Student: The target is an HPt domain-containing protein from unclassified Duganella, perhaps only one domain of it, and the binder is an antibody Fv. Here are the sequences, with residues numbered sequentially along each chain.
Target: MATPVDPAFHDRLQVLRDKYAASVPERMAAIRDALVLCQGSLIPSHIEQLHHALHSVAGSAGSFGLAPLGDEARRIEQMVRGVLEAGAPWFGIEAAIHTLLQWADKDFGAGKIAAHD
Starting VH and VL: VH: EVQLQESGPSLVKPSQTLSLTCSVTGDSVTSDWWSWIRKFPGNKLEYMGYIDPDGDTYYHPSLKSRISITRDTSKNQYYLQLNSVTTEDTATYYCASGRPNVWGAGTTVTVSS VL: DIVLTQSPATLSVTPGDSVSLSCRASQSVDFLLHWYQQKSHESPRLLIKYADELLSGIPSRFSGSGSGTDFTLSINSVETEDFGMYFCQQFMDEPVTFGGGTKLEIK

Structure prediction before any mutation:
């Protein structure tokens, strides 16, 4: 039988969640900057940087209460991995990233992530 | 090391469904992108589609209405179904890893009455 | 659809010659182009990724160059095992397409 959660733990978790949410604009900027590199030239090192930026959000956002953001970053990350590893077409990746960036920018004024797509 | 082996019929009648199996060894069918590619008489290659690690698929737009790529994780296999075949579907069919540096030996399928 | 035009269709050479195979795209594919080799009675194999990256285990006499619409596969000092078909493939846009191939044959 688990013990009840300490109220101080809830407060500390919320502080961590607030810090993560405040970092989202810079995480989105990293994704945008990596996309700009790809738009200049689609070489493996640029595509890897885009993958890394998406992976960072995919691996962390859910732990800090932003699962929809993390899930969408993971979806786009898999598309990028397809280009790197499988010869999957680049088509559609830029549009998906632009949608993600718009969604993330809109949602921070209101708190929770709005529906997308 | 990944190895791929195609199996299925060598002769299919027009209007029937072509069904092929790719048996994968050396890797899990859920850990890579797995493709079907065919080579027509005259050496023309066509990329038919793939299934990704999440089970999502990509299909060549001209085939989308009649192609299906699926997998069975318990058998470590993935499959091609191509409905309503015609003689224009006569080709050698290859399965390939998503890193398409590993191809099966290919299986020749003739569509004929 | 992005059309890849390979030239020449056939290239007859003596072992020891150096050769260049052309692949031209109908619109830019950036660096998203692969080169494959297919010898008689074998499956295709990947030689070069992203226009110019030689796959591990491929002899250094093979090289790739180009970007955008104009790509070249070069073979320095052709060896007897190099005869066969060579294909380019683009993955910039859907559908993924292959070139029509160049046959490298002994003179």
């Amino acid at each position: 039988m688990a013990t009840p959660v300490d109220p101080a733990f809830h407060d500390r978790l919320q502080v961590l969640r607030d810090k993560y949410a405040a970092s989202v604009p810079e995480r989105m900027a990293a994704i945008r900057d990596a996309l700009v590199l790809c738009q200049g030239s689609l070489i493996p090192s640029h595509i890897e940087q885009l993958h890394h930026a998406l992976h960072s959000v995919a691996g962390s956002a859910g732990s800090f209460g932003l699962a929809p953001l993390g899930d969408e970053a993971r979806r786009i990350e898999q598309m990028v991995r397809g280009v790197l590893e499988a010869g999957a077409p680049w088509f559609g990746i830029e549009a998906a990233i632009h949608t993600l960036l718009q969604w993330a920018d809109k949602d921070f004024g209101a708190g929770k992530i709005a529906a997308h797509d | 090391e990944v190895q791929l082996q195609e199996s299925g019929p060598s002769l299919v009648k027009p209007s029937q469904t072509l069904s092929l199996t790719c048996s994968v060894t050396g890797d899990s069918v859920t850990s890579d992108w797995w493709s079907w590619i065919r080579k027509f008489p005259g050496n023309k290659l066509e990329y038919m589609g793939y299934i990704d690690p999440d089970g999502d698929t990509y299909y060549h737009p001209s085939l989308k209405s009649r192609i299906s790529i699926t997998r069975d994780t318990s058998k470590n296999q993935y499959y091609l179904q191509l409905n309503s075949v015609t003689t224009e579907d006569t080709a050698t069919y290859y399965c390939a890893s998503g890193r398409p540096n590993v191809w099966g030996a290919g299986t020749t399928v003739t569509v004929s009455s | 659809d992005i059309v890849l035009t390979q030239s020449p269709a056939t290239l007859s050479v003596t072992p020891g010659d150096s050769v260049s195979l052309s692949c031209r795209a109908s619109q830019s594919v950036d660096f998203l182009l692969h080169w494959y080799q297919q010898k008689s009675h074998e499956s295709p194999r990947l030689l070069i990724k992203y226009a110019d990256e030689l796959l591990s285990g491929i002899p250094s006499r093979f090289s790739g160059s180009g970007s955008g619409t104009d790509f070249t596969l070069s073979i320095n000092s052709v060896e007897t095992e190099d005869f066969g078909m060579y294909f380019c493939q683009q993955f910039m846009d859907e559908p993924v397409t292959f070139g029509g191939g160049t046959k490298l044959e002994i003179k």
How does the starting design sit?

Tutor: Both chains meet the target along two stretches, S41 to I47 and R74 to F91. From VH, W33 lies against target R81, G82, E85 and A86, while D54 forms a salt bridge with target R74 and a hydrogen bond with target Q78. From VL, L32, F91 and M92 cover target L42, V83 and the loop from G87 to F91, and Y50 rests on target P44. All of this, structures and binding effects alike, is computed by a model rather than measured, so whether any version really binds is unknown.

Student: Take E to D at position 53 of VL, in CDR-L2, where E53 packs against target P44. Would that be a step backward for this binder?

Tutor: No, the prediction is more like standing still, and the parent sequence is kept. D53 has no steady target contact. The negative charge remains on a shorter side chain, so the touch on P44 probably contributes little.

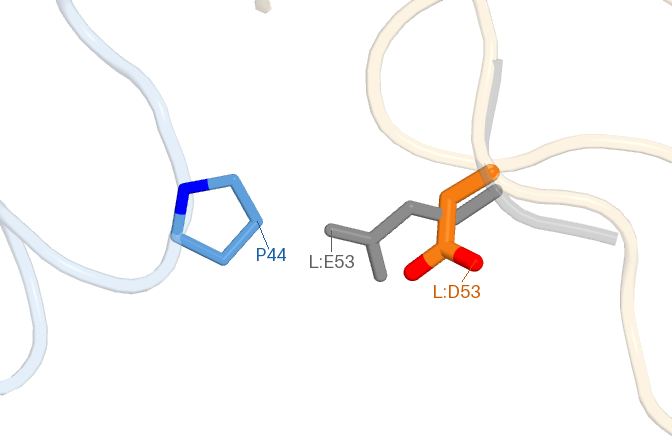
VL E53D, with the old side chain in gray, the new one in orange and target residue P44 in blue. The close-ups each come from a single predicted structure, whose polar contacts are dashed; a bond that most other predictions lack is treated as absent in the text.

Student: Next come two VH mutations together: W to E at position 33 in CDR-H1, and R to Y at position 99 in CDR-H3. W33 covers target R81, G82, E85 and A86, and R99 makes a backbone hydrogen bond with target E85. What happens to binding in this variant?

Tutor: It likely goes down, by a large margin, so neither mutation is carried forward. The model gives no reliable placement, so new contacts can't be read. One plausible factor is that E33 swaps a broad aromatic surface for a negative charge near target E85, but the pair can't be separated.

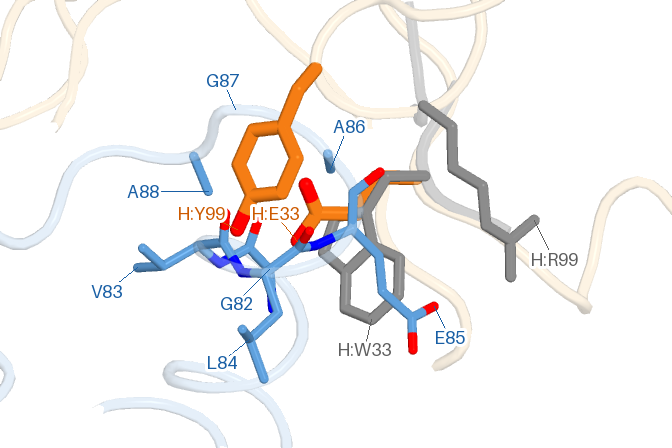
VH W33E and R99Y, laid onto the earlier design's pose, near target residues G82 to A88.

Student: Now D to Q at position 30 and L to Y at position 32, both in CDR-L1 of VL. D30 touches target S41 and L42 and its side chain hydrogen-bonds to the backbone of L42; L32 packs on target L42 and W90. Has this version improved predicted binding over the parent sequence?

Tutor: No, predicted binding has declined sharply, and the parent sequence stays. Again the pose is too uncertain to interpret. Y32 is bulkier and more polar than leucine, which may suit this greasy spot poorly, though Q30 could share the blame.

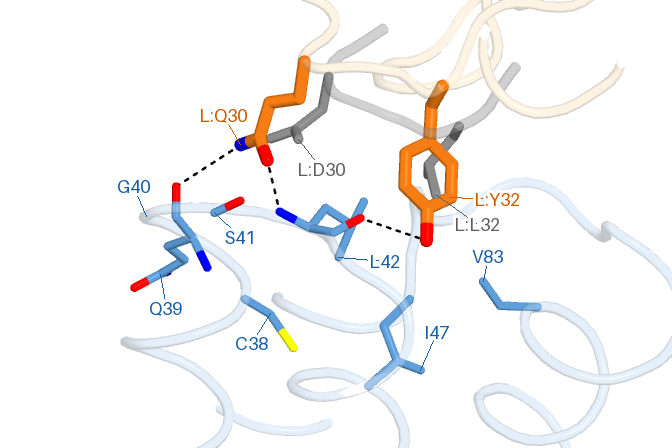
VL D30Q and L32Y beside target residues C38 to L42, I47 and V83.

Student: What about R to K at position 99 of VH with L to F at position 32 of VL? R99 offers its backbone hydrogen bond to target E85, and L32 packs on target L42 and W90. Does the variant retain less affinity than the parent sequence?

Tutor: Yes, it is predicted to retain far less, and both mutations are dropped. No trustworthy pose shows what replaces the old contacts. K99 keeps the positive charge, so the larger ring at position 32 is a reasonable suspect, but this step alone can't settle it.

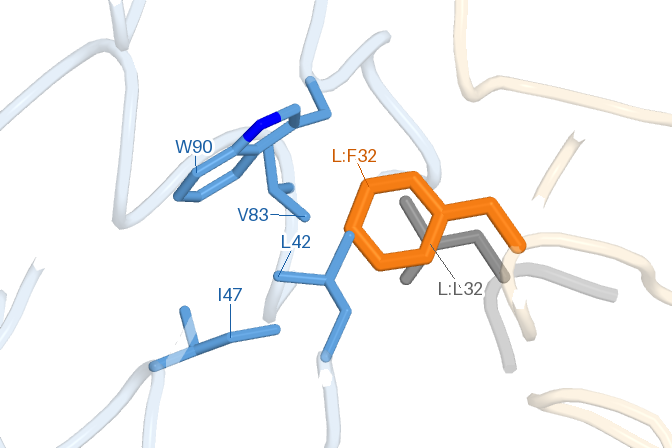
VL L32F, from the step that also carries VH R99K, near target residues L42, I47, V83 and W90.

Student: Consider N to D at position 101 of VH, in CDR-H3, with D to N at position 30 of VL. N101 has no steady target contact, while D30 holds target S41 and L42, including the L42 backbone. How is the favourability of binding affected?

Tutor: It is predicted to go up, and both mutations join the parent sequence. N30 keeps every contact D30 had, D101 still touches nothing steadily, and VL F31 now also reaches target S41. Asparagine is neutral yet can still hydrogen-bond, which may suit this spot, but the gain can't be assigned to either mutation.

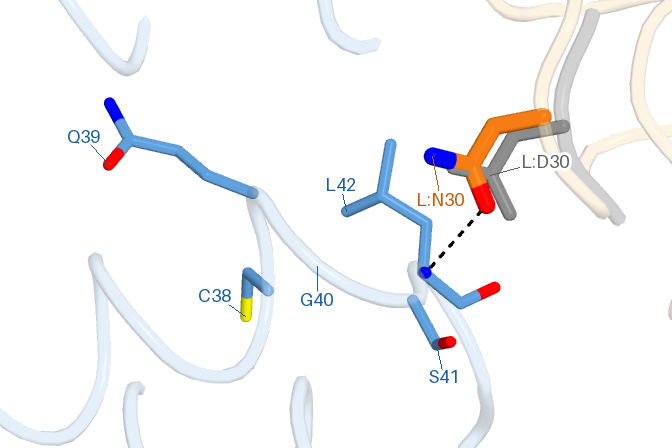
VL D30N beside target residues C38 to L42.

Student: From that new parent sequence, P to R at position 100 of VH, in CDR-H3, is paired with D to E at position 52 of VL, in CDR-L2. Neither old residue has a steady target contact. Is this a step backward?

Tutor: No, a step forward by the prediction, and both mutations are kept. The new residues don't touch the target steadily either. Nearby, the side chain of VL Y50 gains a hydrogen bond to the backbone of target L84, while VL E53 lets go of P44. The contacts don't really explain the gain.

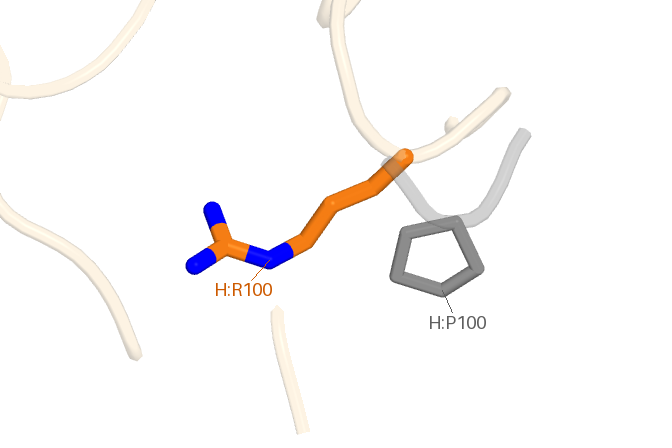
VH P100R, with no target residue close enough to be drawn.

Student: Now L to F at position 32 of VL on its own. In the current parent sequence, L32 packs on target L42, V83 and W90. What happens to binding?

Tutor: It likely goes down, and steeply, so L32 stays. F32 keeps all three contacts and adds target I47, while VH D54 and R99 pack on target Q78 and E85. Yet VL N30 loses S41 and L42 entirely. The larger ring may fit only by disturbing its neighbour, and here no second mutation clouds the result.

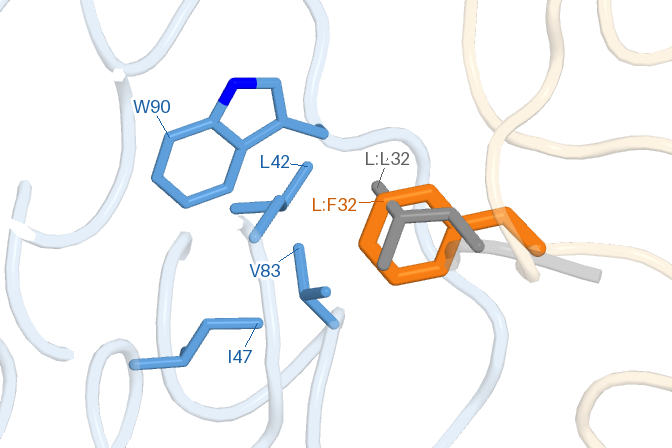
VL L32F near target residues L42, I47, V83 and W90.

Student: Two mutations in CDR-H2 of VH: Y to S at position 50, where Y50 packs on target A88, and D to N at position 54, where D54 hydrogen-bonds to target Q78. Has predicted binding improved?

Tutor: No, it has declined, and the parent sequence is unchanged. S50 has no steady contact and N54 only grazes Q78, although VH R99 now packs on target E85. Serine is too small to replace the tyrosine ring, and asparagine lacks the negative charge that could attract target R74. Either loss could matter.

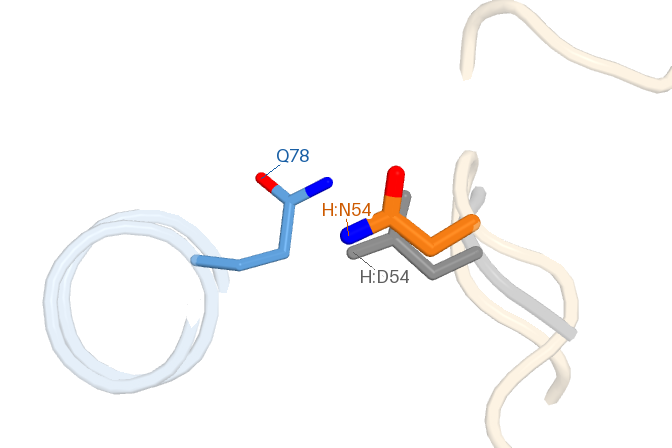
VH D54N, with target residue Q78.

Student: In CDR-L1 of VL, N to Y at position 30 joins F to P at position 31. N30 holds target S41 and L42, and F31 packs on target L42 and I43. Does this pair retain less affinity than the parent sequence?

Tutor: Yes, it is expected to retain less, and neither mutation is kept. Y30 finds no steady contact, and P31 keeps L42 but loses I43. VH D54 and R99 gain packing on target Q78 and E85, apparently without making up for it. A likely reason is the loss of N30's small polar grip, with the missing F31 ring as another candidate.

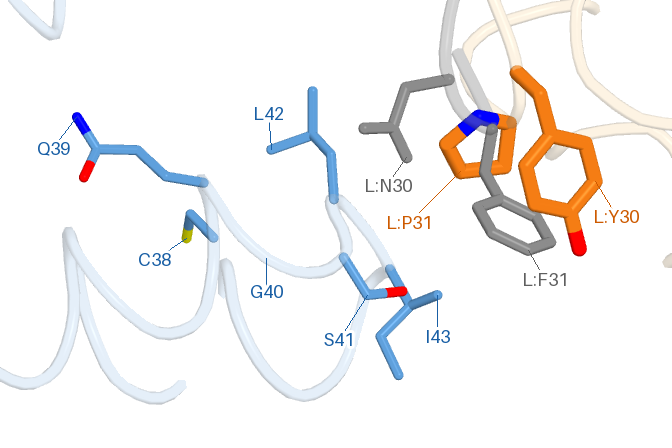
VL N30Y and F31P beside target residues C38 to I43.

Student: Y to M at position 50 of VH, then, where Y50 packs on target A88. How is the favourability of binding affected?

Tutor: It is predicted to be essentially unaffected, so the parent sequence keeps Y50. M50 packs on the same alanine. Methionine is also sizeable and largely nonpolar, which probably explains why it can stand in here.

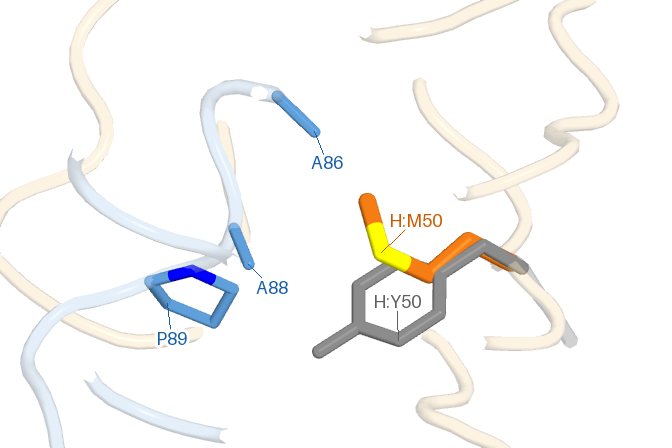
VH Y50M, near target residues A86, A88 and P89.

Student: Y to R at position 50 of VH comes with M to I at position 92 of VL, in CDR-L3. Y50 touches target A88; M92 packs on target L42 and W90 and makes a backbone hydrogen bond with F91. Would this be a step backward?

Tutor: Yes, predicted binding worsens greatly, and both mutations are rejected. The pose is too uncertain to show new contacts. R50 puts a positive charge where tyrosine and methionine both serve, which may hurt, but M92I could be responsible too.

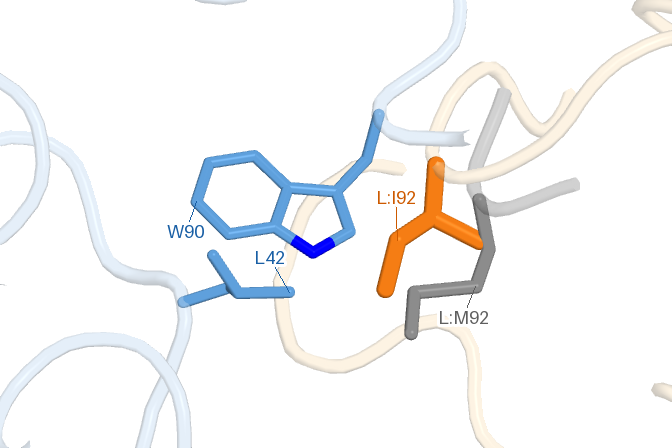
VL M92I, laid onto the earlier design's pose, with target residues L42 and W90.

Student: Still in CDR-L3 of VL, F to L at position 91 is joined by D to N at position 93. F91 packs on target V83, G87 and A88 and makes a backbone hydrogen bond with W90; D93 only brushes target P89 and F91. What happens to binding?

Tutor: It likely goes down, and the parent sequence stands. L91 keeps G87 and the backbone bond but loses V83 and A88. N93 brushes only F91, and VH R99 gains packing on target E85. Leucine's smaller, non-aromatic side chain probably covers less of the target, though N93 isn't cleared.

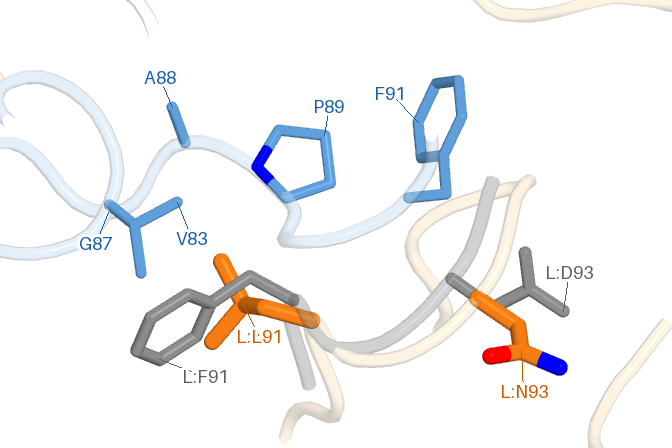
VL F91L and D93N near target residues V83 and G87 to P89, and F91.

Student: Y to F at position 50 of VL, in CDR-L2, removes a hydroxyl. Y50 packs on target P44 and L84 and hydrogen-bonds to the backbones of V83 and L84. Has predicted binding improved?

Tutor: Yes, it has improved, and F50 enters the parent sequence. Both hydrogen bonds are gone, but the ring still packs on P44 and L84 and now reaches target I47. Apparently this nonpolar patch favors a plain aromatic ring over one with a hydroxyl.

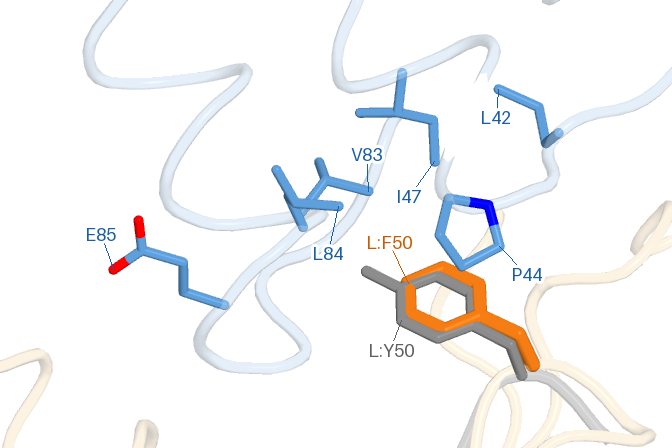
VL Y50F, with target residues L42, P44, I47 and V83 to E85.

Student: With F50 in place, Y to W at position 50 of VH is combined with F to Y at position 91 of VL. VH Y50 packs on target A88; F91 packs on V83, G87 and A88 and holds W90 through its backbone. Does this version retain less affinity?

Tutor: Yes, far less by the prediction, so neither mutation advances. Yet W50 keeps A88 and adds target P89, and Y91 keeps all of F91's contacts. The contact picture doesn't explain the drop, nor which mutation causes it.

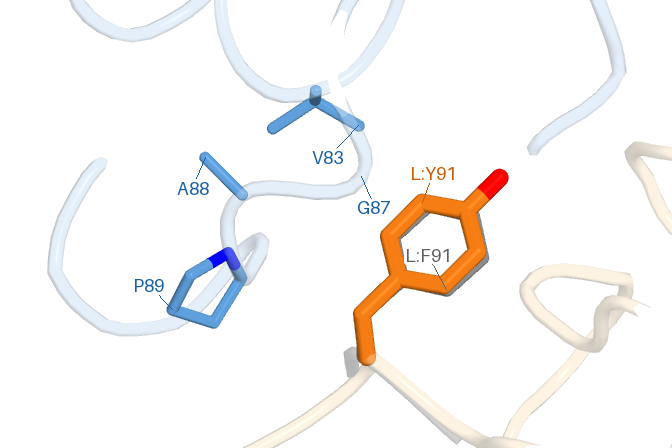
VL F91Y, with target residues V83, G87, A88 and P89.

Student: In VL, F to L at position 50 is paired with V to I at position 96 in CDR-L3. F50 packs on target P44, I47 and L84, and V96 on target P89. How is the favourability of binding affected?

Tutor: It is predicted to go down a long way, and the parent sequence keeps F50 and V96. L50 only grazes V83 and L84, and I96 only grazes G87 and P89. VL F31 shifts onto L42, P44 and I47, while N30 loses S41 and its hydrogen bond to L42. Leucine probably can't fill the space of the aromatic ring, but V96I may contribute.

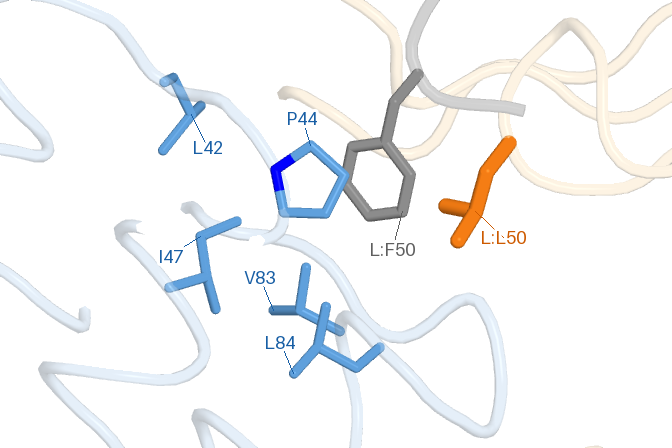
VL F50L, with target residues L42, P44, I47, V83 and L84.

Student: D to P at position 93 of VL stands alone. D93 only brushes target P89 and F91. Is it a step backward?

Tutor: Yes, predicted binding worsens greatly, so D93 remains. P93 brushes P89 and W90 instead, and neighbouring M92 loses its backbone hydrogen bond with target F91. Proline restricts the backbone, which may be what upsets that bond.

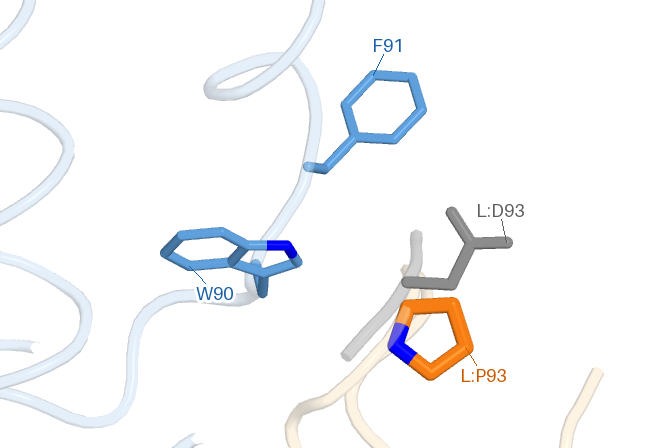
VL D93P, with target residues W90 and F91.

Student: Two tyrosines in CDR-L1 of VL: N to Y at position 30 and F to Y at position 31. N30 holds target S41 and L42, including the L42 backbone, and F31 packs on S41 and I43. What happens to binding?

Tutor: It likely goes down, and both are left out. Y30 keeps only its packing on L42, and Y31 only I43. Farther off, L32 loses V83 and F50 loses I47. A bulky ring at position 30 seems a poor substitute for the compact asparagine, though the pair acts together.

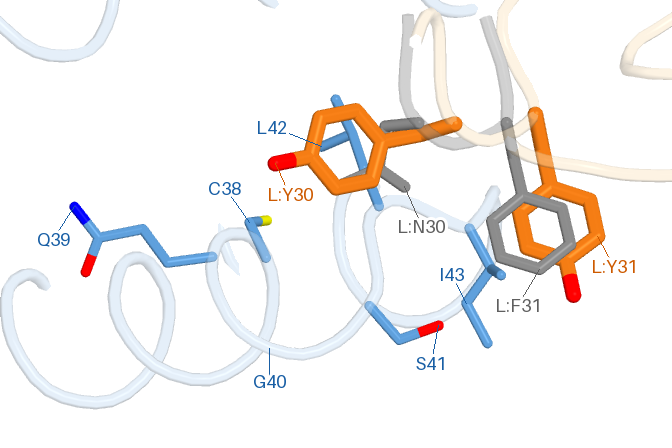
VL N30Y and F31Y beside target residues C38 to I43.

Student: And F to R at position 91 of VL, alone, where F91 packs on target V83, G87 and A88 and makes its backbone bond with W90? Has predicted binding improved?

Tutor: No, it has declined, and F91 stays. R91 keeps G87 and the backbone bond but loses V83 and A88. VL E53 regains P44, while L32 loses V83 and E94 loses P89. A charged side chain probably suits this mostly nonpolar surface less well than an aromatic one.

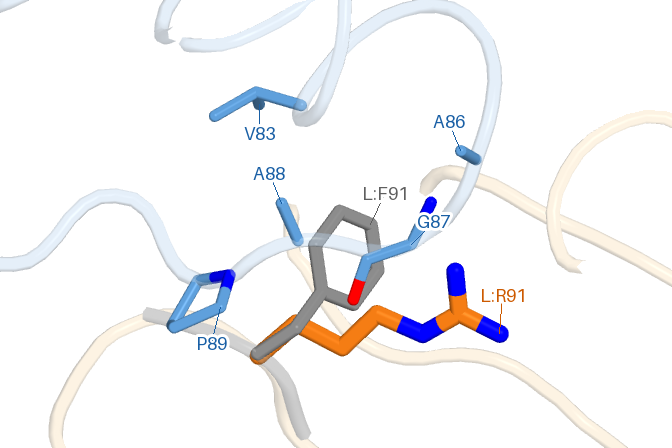
VL F91R, with target residues V83 and A86 to P89.

Student: Which sequence stands as the overall best?

Tutor: The one carrying N101D and P100R in VH, and D30N, D52E and Y50F in VL. It is predicted to bind far better than the starting design.
Final VH and VL: VH: EVQLQESGPSLVKPSQTLSLTCSVTGDSVTSDWWSWIRKFPGNKLEYMGYIDPDGDTYYHPSLKSRISITRDTSKNQYYLQLNSVTTEDTATYYCASGRRDVWGAGTTVTVSS VL: DIVLTQSPATLSVTPGDSVSLSCRASQSVNFLLHWYQQKSHESPRLLIKFAEELLSGIPSRFSGSGSGTDFTLSINSVETEDFGMYFCQQFMDEPVTFGGGTKLEIK

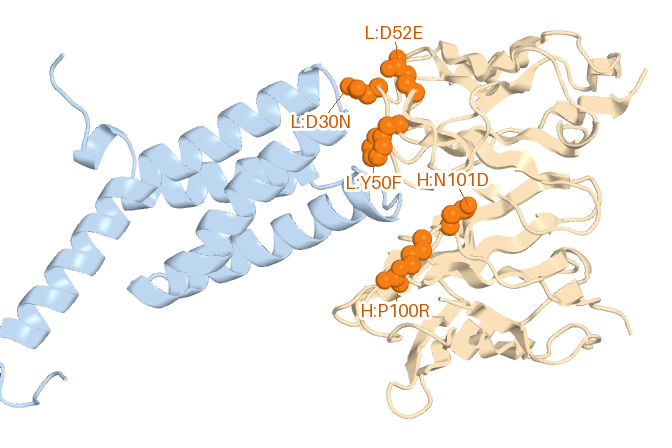
The whole final complex, target in pale blue and binder in pale orange, with the side chains that differ from the start as orange spheres.

Student: So what does this target want from a binder?

Tutor: The predictions favor a nonpolar VL center. Position 32 wants leucine, since phenylalanine alone is costly. Position 50 wants phenylalanine, which beats tyrosine, and leucine fares badly there in a paired test. Position 91 wants phenylalanine: arginine alone is worse, and leucine and tyrosine both sit in losing pairs. Beside them, position 30 seems to want a small polar residue that can reach the backbone of target L42; tyrosine there loses twice, each time alongside a change at F31. Proline at position 93 is best avoided, even though D93 itself hardly touches the target.

In VH, position 50 accepts tyrosine or methionine against target A88, while serine, arginine and tryptophan appear only in losing pairs. W33 and D54 are worth keeping for their contacts with the helix from R74 to A86, though neither has been tested alone. R99 in the final model forms a salt bridge with target E85, but its own weight is also unisolated. The gains that came with N101D, D30N, P100R and D52E belong to pairs, and contacts alone don't explain them.